# Antibody Fv substitutions against an XRE family regulator

The target is an XRE family transcriptional regulator from Bacillota.

Target sequence: MYMLNKKIFALRLKFLREQHNLSTQKLADALGLKSKGAITQFEKGIISPSVDTLISIADFFDVSLDYLVGRSDDPRRY

Starting Fv, numbered sequentially along each chain: VH: QITLKESGPTLVKPTQTLTLTCTFSGFSKISLFQIFSWIRQPPGKALEWLALIISEKVKYNNPSLKSRLTVTKDTSKNQVVLTMTNMDPVDTATYYCARPEYSPQFQYWGQGTLVTVSS VL: DIQMTQSPSSLSTSVGDRVTITCRASQGDDNNVAWYQQKPGKAPKLLIYETRKLASGVASRFSGSGSGTDFTFTISSLQPEDVATYFCQQDDIESDTFGQGTKLEIK

The predicted pose of the binder on its target:
Amino acid sequence: MYMLNKKIFALRLKFLREQHNLSTQKLADALGLKSKGAITQFEKGIISPSVDTLISIADFFDVSLDYLVGRSDDPRRY
Amino acid sequence: QITLKESGPTLVKPTQTLTLTCTFSGFSKISLFQIFSWIRQPPGKALEWLALIISEKVKYNNPSLKSRLTVTKDTSKNQVVLTMTNMDPVDTATYYCARPEYSPQFQYWGQGTLVTVSS
Amino acid sequence: DIQMTQSPSSLSTSVGDRVTITCRASQGDDNNVAWYQQKPGKAPKLLIYETRKLASGVASRFSGSGSGTDFTFTISSLQPEDVATYFCQQDDIESDTFGQGTKLEIK
Repeated sequence: MYMLNKKIFALRLKFLREQHNLSTQKLADALGLKSKGAITQFEKGIISPSVDTLISIADFFDVSLDYLVGRSDDPRRY
Repeated sequence: QITLKESGPTLVKPTQTLTLTCTFSGFSKISLFQIFSWIRQPPGKALEWLALIISEKVKYNNPSLKSRLTVTKDTSKNQVVLTMTNMDPVDTATYYCARPEYSPQFQYWGQGTLVTVSS
Repeated sequence: DIQMTQSPSSLSTSVGDRVTITCRASQGDDNNVAWYQQKPGKAPKLLIYETRKLASGVASRFSGSGSGTDFTFTISSLQPEDVATYFCQQDDIESDTFGQGTKLEIK
């Protein structure tokens, strides 16, 4: 079982959300998340997203999964 | 190809404010998405992380120096700027900018610039 | 706050020898470390990240191991170009504690 780097994910998620001028609530709604606080908890490193949630975030912002999880600093998808 | 280069004064008097600029090469939008960090090394001593920045709203300073540090990033100028107030002789160090590839580890470093703080 | 204690502070050995450098985290059981090489007047170069992963372009004679609080950096066969100072770092963005370094020389 591999571990998500929650601190890097939190930083990049916050950056992407702020870059798109989205509140945590608006992003949660756009991703179809049931929990109002899920984005806030991700950005504080309190919880980790599911694989499905990671994919949704990557698709929404059009960034690579490797960027989101800290395996690369290149956001581009190929 | 990614390159980083620090520039700024090499001699600063105690109490003055230091401003260092890191210029990075690249035409890609990916620099907007990337973490840039400042790290210093006093002569003969360990490295000390100072600050990181992705954007104006997502940036962090070393808590022990927090009130003294300001970091900004301008991707249109390919620059990250560190400002450090109230310099003291103990702040004499080589100052590096750095950028991770395998976060959070620093894969790319500038050459460093030695800043001497003395009267 | 995690302190990284690196040993030895210096080491002198022969070309072809196996070199071992250690770092100890003051606490925790979920630590990772990075290892850097630094030559005089140069910036550090990342060799190992996430305790054992080789950074891009780094020779396979370099390796890392360990878990918990005890971490080891190894050069399997020392080469002349490996003369440098080596630093460990807690492999975490909120941990900026570096070891004091190990100066490696050839006899």

None of these binders was made or assayed, so every structure and outcome is a prediction.

## Design 1

Heavy-chain I30->T + F33->V ranks far lower than the starting Fv, which remains the baseline. In CDR-H1, I30 lies against target P75 and R76, while F33 nestles among target F15, L16, Y67 and P75. The variant cannot be placed reliably. Smaller side chains probably leave this largely hydrophobic patch underfilled, though neither substitution is tested alone.

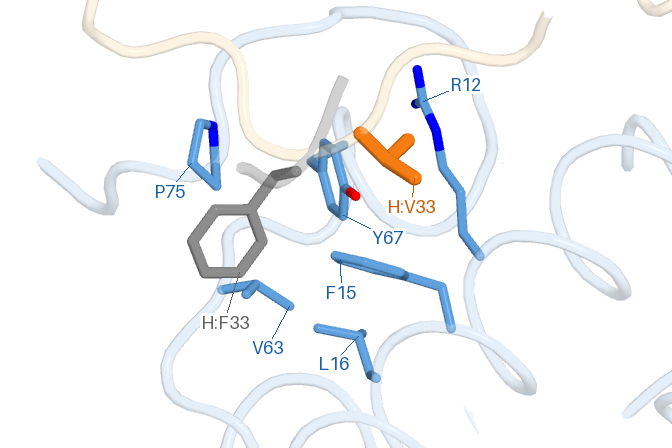
Heavy-chain F33->V, with the old side chain gray, the new one orange, and target residues including F15, Y67 and P75 blue. These views use one predicted model apiece and draw its polar contacts as dashes; the text counts only contacts that most of the models share.

## Design 2

With heavy-chain I54->L, the modelled interface improves. Both isomers contact target L11 and F15 from CDR-H2, so leucine's different branching may simply fit this helical surface better. Elsewhere, heavy-chain P104 gains target K7 and I8 and light-chain I93 gains target A10, while CDR-H1 releases target L16 and R76. The substitution joins the baseline.

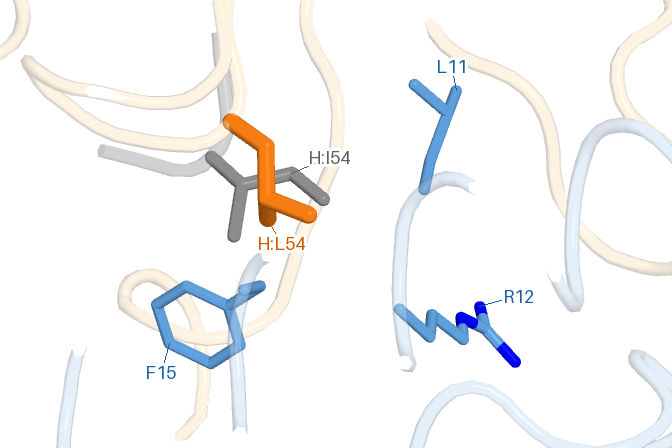
Heavy-chain I54->L beside target L11, R12 and F15.

## Design 3

Light-chain D92->Q + I93->Y ranks far below the baseline and is dropped. In CDR-L3, the D92 backbone hydrogen-bonds to target K7, and I93 rests on target K7, A10, K44 and G45. No dependable binding arrangement emerges for the variant. Tyrosine may be too bulky here, and removing an acid near target lysines may also cost something.

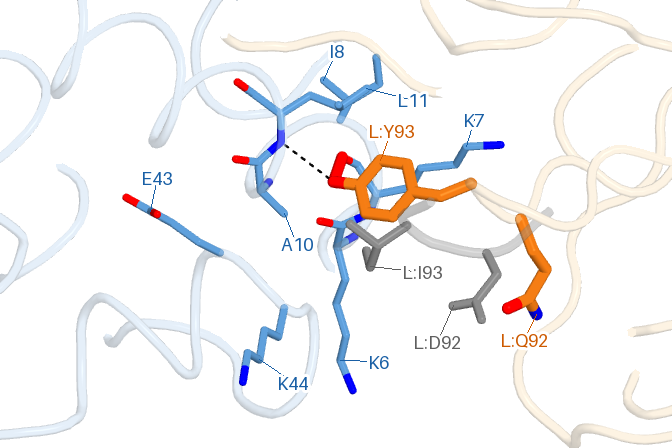
Light-chain D92->Q + I93->Y near target K6, K7, A10 and K44.

## Design 4

Heavy-chain R99->S makes the modelled interface deteriorate. The CDR-H3 arginine forms a salt bridge with target D73, whereas serine, short and neutral, finds no lasting partner. Hydrogen bonds to target Y67, K14 and K7 also disappear elsewhere. The lost charge pair is the likeliest cause, and arginine stays.

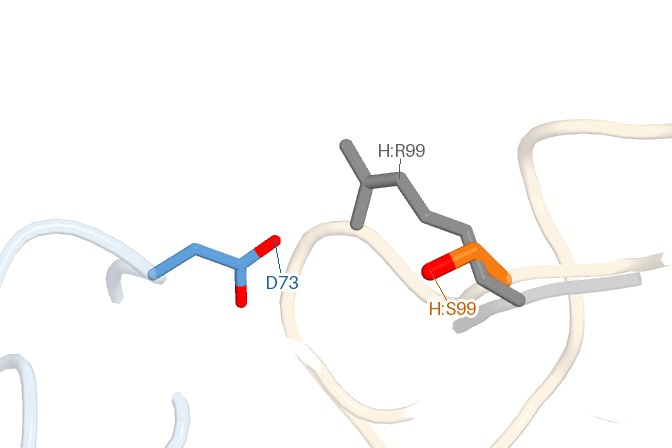
Heavy-chain R99->S with target D73.

## Design 5

Heavy-chain I30->L + F33->Y + P104->A with light-chain D30->E ranks higher, and all four carry forward. Light-chain E30 in CDR-L1, one methylene longer than the unengaged aspartate, forms a salt bridge with target K6.

Heavy-chain Y33 preserves the phenylalanine's contacts. Heavy-chain L30 keeps target D74 and P75 but loses D73, and heavy-chain A104 keeps target K7 and I8 but loses N5. The new salt bridge plausibly contributes, but its effect is not isolated.

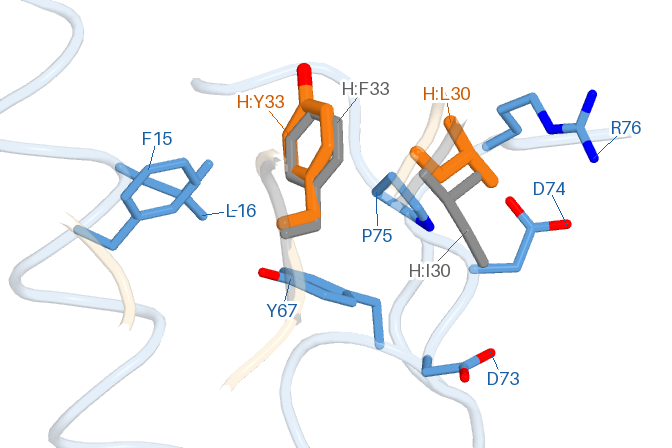
Heavy-chain I30->L + F33->Y near target F15, Y67, D74 and P75.

## Design 6

Under heavy-chain E101->S + S103->T and light-chain D92->Y + I93->T, the modelled interface deteriorates, so the baseline stands. Heavy-chain S101 remains peripheral, and T103 gains a backbone hydrogen bond to target N5. Light-chain Y92 retains the backbone bond to target K7, but light-chain T93 exchanges target K7, A10 and G45 for K44. Reduced nonpolar packing may outweigh the polar gains.

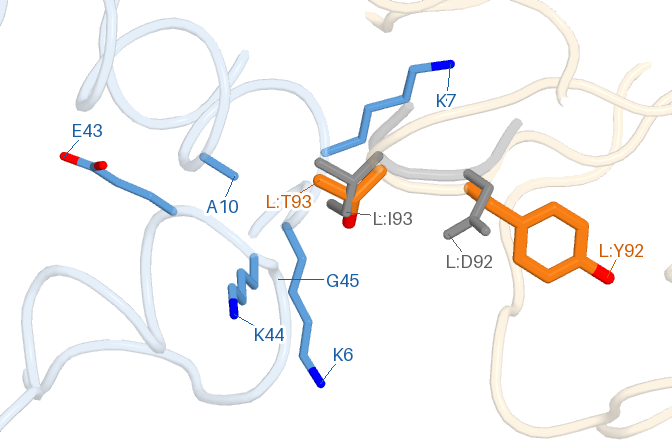
Light-chain D92->Y + I93->T beside target K7, A10, K44 and G45.

## Design 7

Light-chain S95->D ranks lower and is set aside. Serine's backbone hydrogen bond to target K7 vanishes, and aspartate makes no stable contact in return. The salt bridge from heavy-chain K57 to target E18 is also lost. An acid near lysine looks attractive, but it may disturb the already acidic CDR-L3.

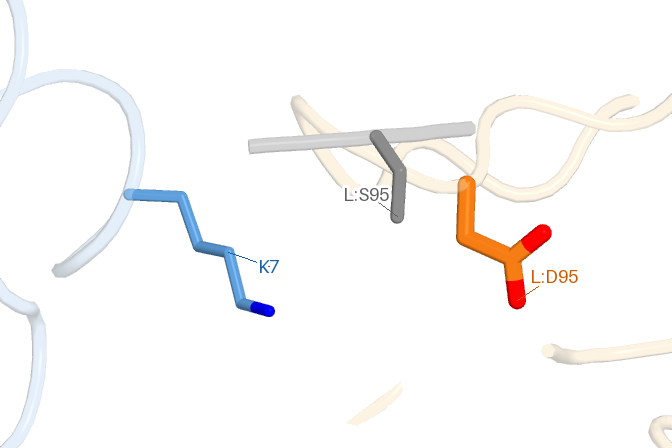
Light-chain S95->D with target K7.

## Design 8

Heavy-chain L30->F + L52->Y + E101->Y with light-chain I93->E ranks far lower, and none is kept. Heavy-chain Y52 and Y101 turn glancing contacts into hydrogen bonds with target K7 and S72, respectively, and heavy-chain F30 shifts toward target R76. However, light-chain E93 only grazes the area isoleucine covered, heavy-chain L54 loses target L11, and the salt bridge to target E18 breaks. The new bonds apparently cannot offset these losses, though no single substitution can be blamed.

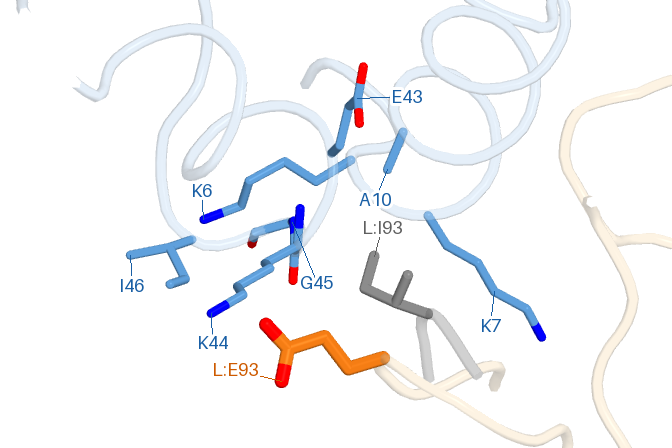
Light-chain I93->E near target K7, A10, E43, K44 and G45.

## Design 9

With heavy-chain Y33->F + L54->F + S103->N and light-chain D91->N, the modelled interface deteriorates, leaving the baseline unchanged. Heavy-chain F33 keeps the same partners, F54 adds target R12, and N103 settles against target N5. Light-chain N91 still touches target K7, now without a complementary charge. Heavy-chain V58 loses target F15 and the salt bridge to target E18 goes, suggesting that the larger ring at position 54 may displace CDR-H2.

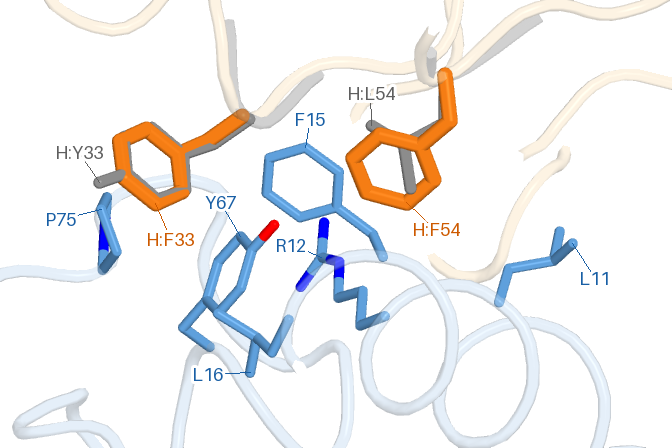
Heavy-chain Y33->F + L54->F among target L11, R12, F15 and Y67.

## Design 10

Heavy-chain P100->I + Y102->S improves the modelled interface and becomes the baseline. Where tyrosine only brushes target G70 and R71, serine sits against G70 and hydrogen-bonds to its backbone. Heavy-chain position 100 trades a faint contact with target D73 for faint ones with K7 and I8, and the heavy-chain S103 backbone bonds to target N5.

Removing a rigid proline and a large ring may let CDR-H3 settle closer. The gain comes despite a lost hydrogen bond to target Y67 and the approach of heavy-chain E101 to the similarly charged target D73.

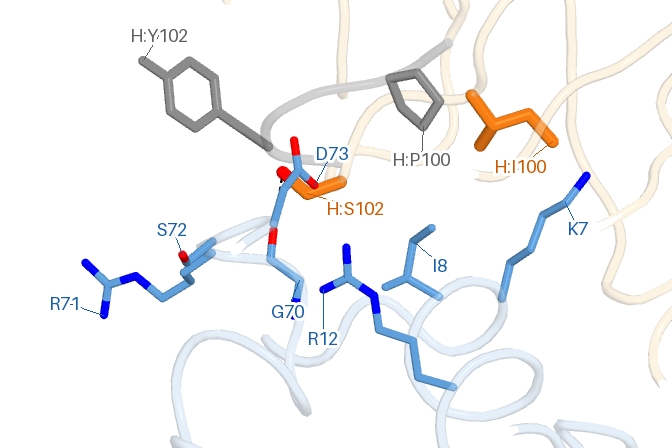
Heavy-chain P100->I + Y102->S near target K7, I8, G70 and D73.

## Design 11

After heavy-chain Q107->D and light-chain E94->L, the modelled interface deteriorates sharply, and both are discarded. Heavy-chain position 107 has no persistent target partner before or after. Neither does light-chain E94, and its replacement merely skims target K7 and L11. The damage appears indirect: heavy-chain Y33, I35 and Y60 lose contacts with target Y67, L11 and K14, respectively.

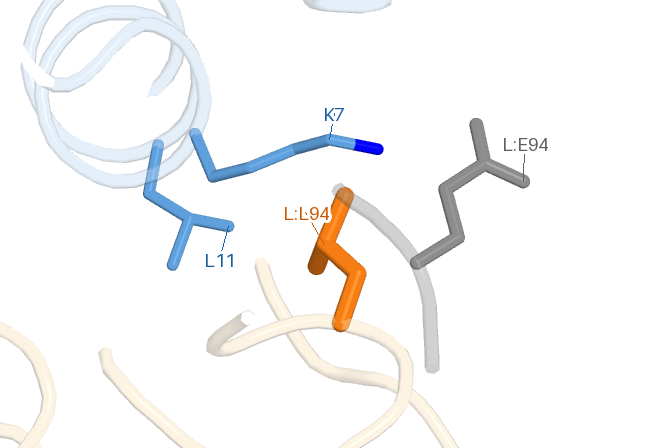
Light-chain E94->L beside target K7 and L11.

## Design 12

Light-chain D92->Y + I93->T ranks lower and is not retained. The backbone bond to target K7 survives, as in design 6. Threonine touches target K44 and hydrogen-bonds to its backbone, but gives up isoleucine's contacts with target K6, K7, A10 and G45. The pair is thus unfavorable even without heavy-chain changes, perhaps through narrower packing, the lost negative charge, or both.

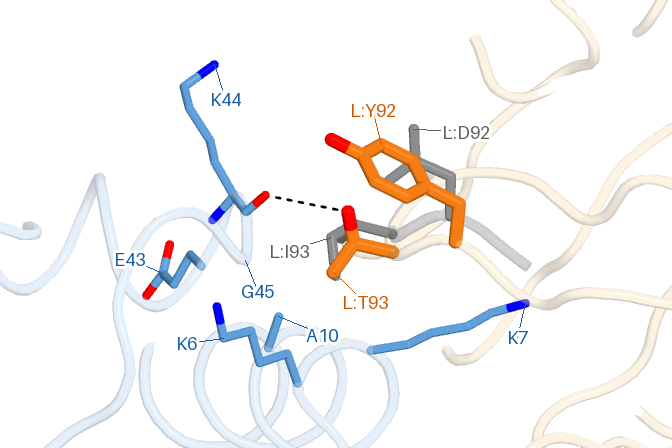
Light-chain D92->Y + I93->T with target K6, K7, A10, K44 and G45.

## Design 13

Heavy-chain L30->F + I100->L with light-chain N32->L + E50->D ranks about level with the baseline, which is kept. Heavy-chain F30 rests on target P75 and R76, and heavy-chain L100 on target I8, both replacing marginal contacts. Light-chain L32 newly reaches target M3, while light-chain D50 stays at the fringe of target N5. Heavy-chain L54 loses target L11, which may cancel the added packing.

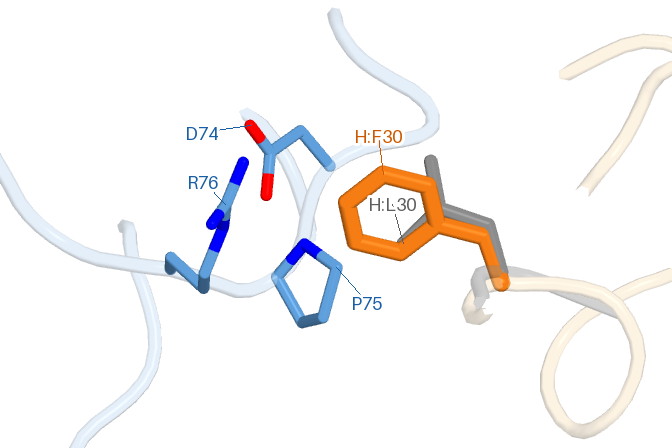
Heavy-chain L30->F beside target D74, P75 and R76.

## Design 14

Heavy-chain I35->Y + A104->M ranks much lower, so the baseline holds. Tyrosine leaves isoleucine's partner, target L11, for target R12, F15 and a hydrogen bond to Y67. Methionine keeps target K7 and I8 and extends to L11. Meanwhile, heavy-chain K57, V58 and Y60 lose their interactions with target E18, F15 and K14. Two larger side chains in the middle of the interface may push CDR-H2 out of register.

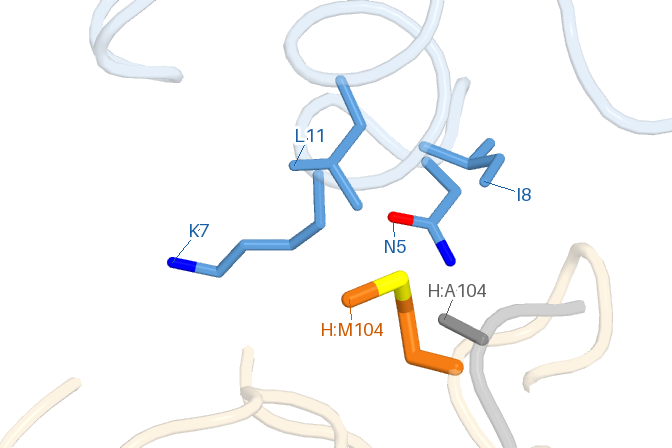
Heavy-chain A104->M near target N5, K7, I8 and L11.

## Design 15

For heavy-chain V58->W + S102->D, the ranking falls steeply, and neither is adopted. In the baseline, valine fits against target L11, K14 and F15, and serine bonds to the backbone of target G70. The variant's placement is too uncertain to assign contacts. Tryptophan may crowd the helix, and aspartate cannot donate a hydrogen bond as serine's hydroxyl can.

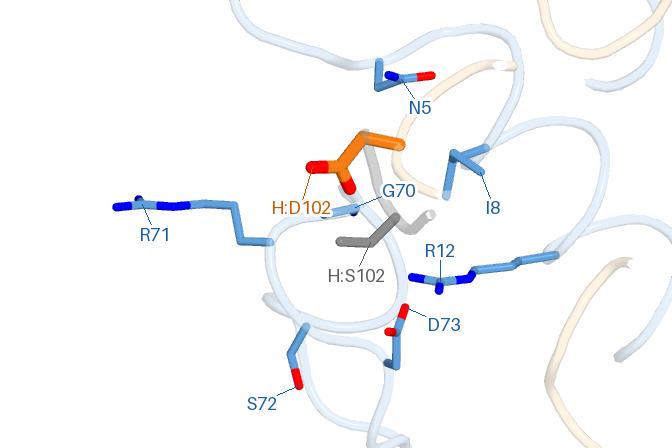
Heavy-chain S102->D, with the variant laid onto the earlier design's pose, near target G70, R71, S72 and D73.

## Design 16

Light-chain E94->L alone makes the modelled interface deteriorate severely, so glutamate stays. Leucine again makes only glancing contact with target K7 and L11, while heavy-chain Y60, S103 and A104 lose interactions with target K14, N5 and I8. This substitution could therefore account for design 11 by itself. The glutamate has no consistent target contact to explain its importance; it may support loop shape or longer-range attraction to target lysines.

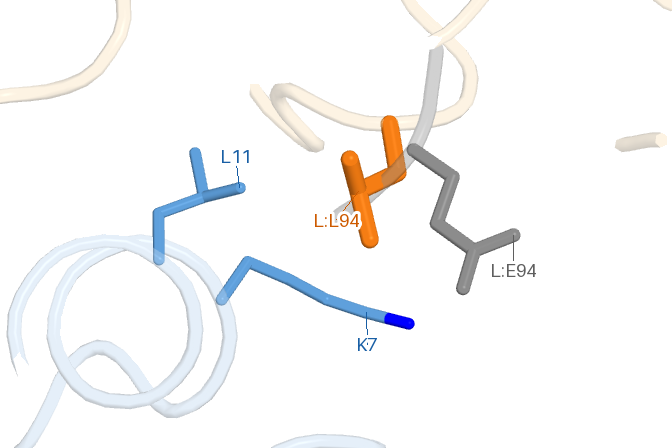
Light-chain E94->L, with the old binder laid onto the new pose, beside target K7 and L11.

## The final design and what the predictions favor

Design 10 is the best overall, ranking far above the start with a confidently predicted interface. It carries heavy-chain I30->L + F33->Y + I54->L + P100->I + Y102->S + P104->A and light-chain D30->E.

Final sequence: VH: QITLKESGPTLVKPTQTLTLTCTFSGFSKLSLYQIFSWIRQPPGKALEWLALILSEKVKYNNPSLKSRLTVTKDTSKNQVVLTMTNMDPVDTATYYCARIESSAQFQYWGQGTLVTVSS VL: DIQMTQSPSSLSTSVGDRVTITCRASQGDENNVAWYQQKPGKAPKLLIYETRKLASGVASRFSGSGSGTDFTFTISSLQPEDVATYFCQQDDIESDTFGQGTKLEIK

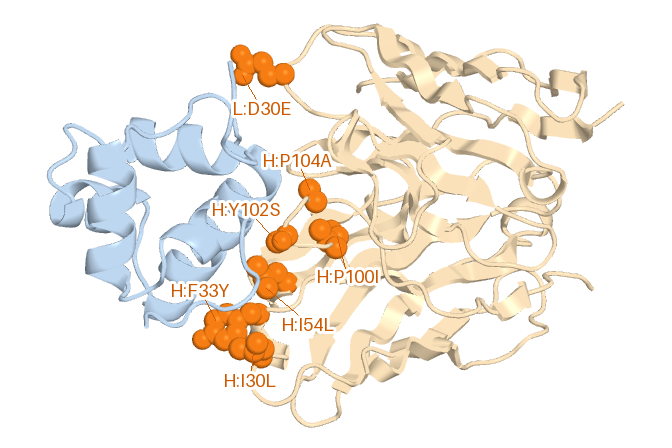
The whole final complex, with the target pale blue, the binder pale orange, and side chains that differ from the start as orange spheres.

The predictions favor moderately sized aliphatic residues, heavy-chain I35, L54 and V58, over the target's L11 and F15 patch. Beside them, an aromatic at heavy-chain 33 spans target F15, Y67 and P75. In CDR-H3, they favor R99 paired with target D73, and small residues at 102 and 104 against target G70, K7 and I8. Heavy-chain K57 and Y60 add polar links to target E18 and K14.

Around target K6 and K7, the preferred light chain is acidic, with E30 and D96 forming salt bridges and E94 retained despite its lack of a direct partner. Light-chain I93 supplies broad nonpolar packing, and S95 a backbone hydrogen bond.

Single substitutions argue against serine at heavy-chain 99, leucine at light-chain 94 and aspartate at light-chain 95. Combined substitutions argue, less specifically, against bulky residues over the central helix and against polar or aromatic replacements for light-chain I93. New contacts are not expected to strengthen binding when they come at the cost of the existing central fit.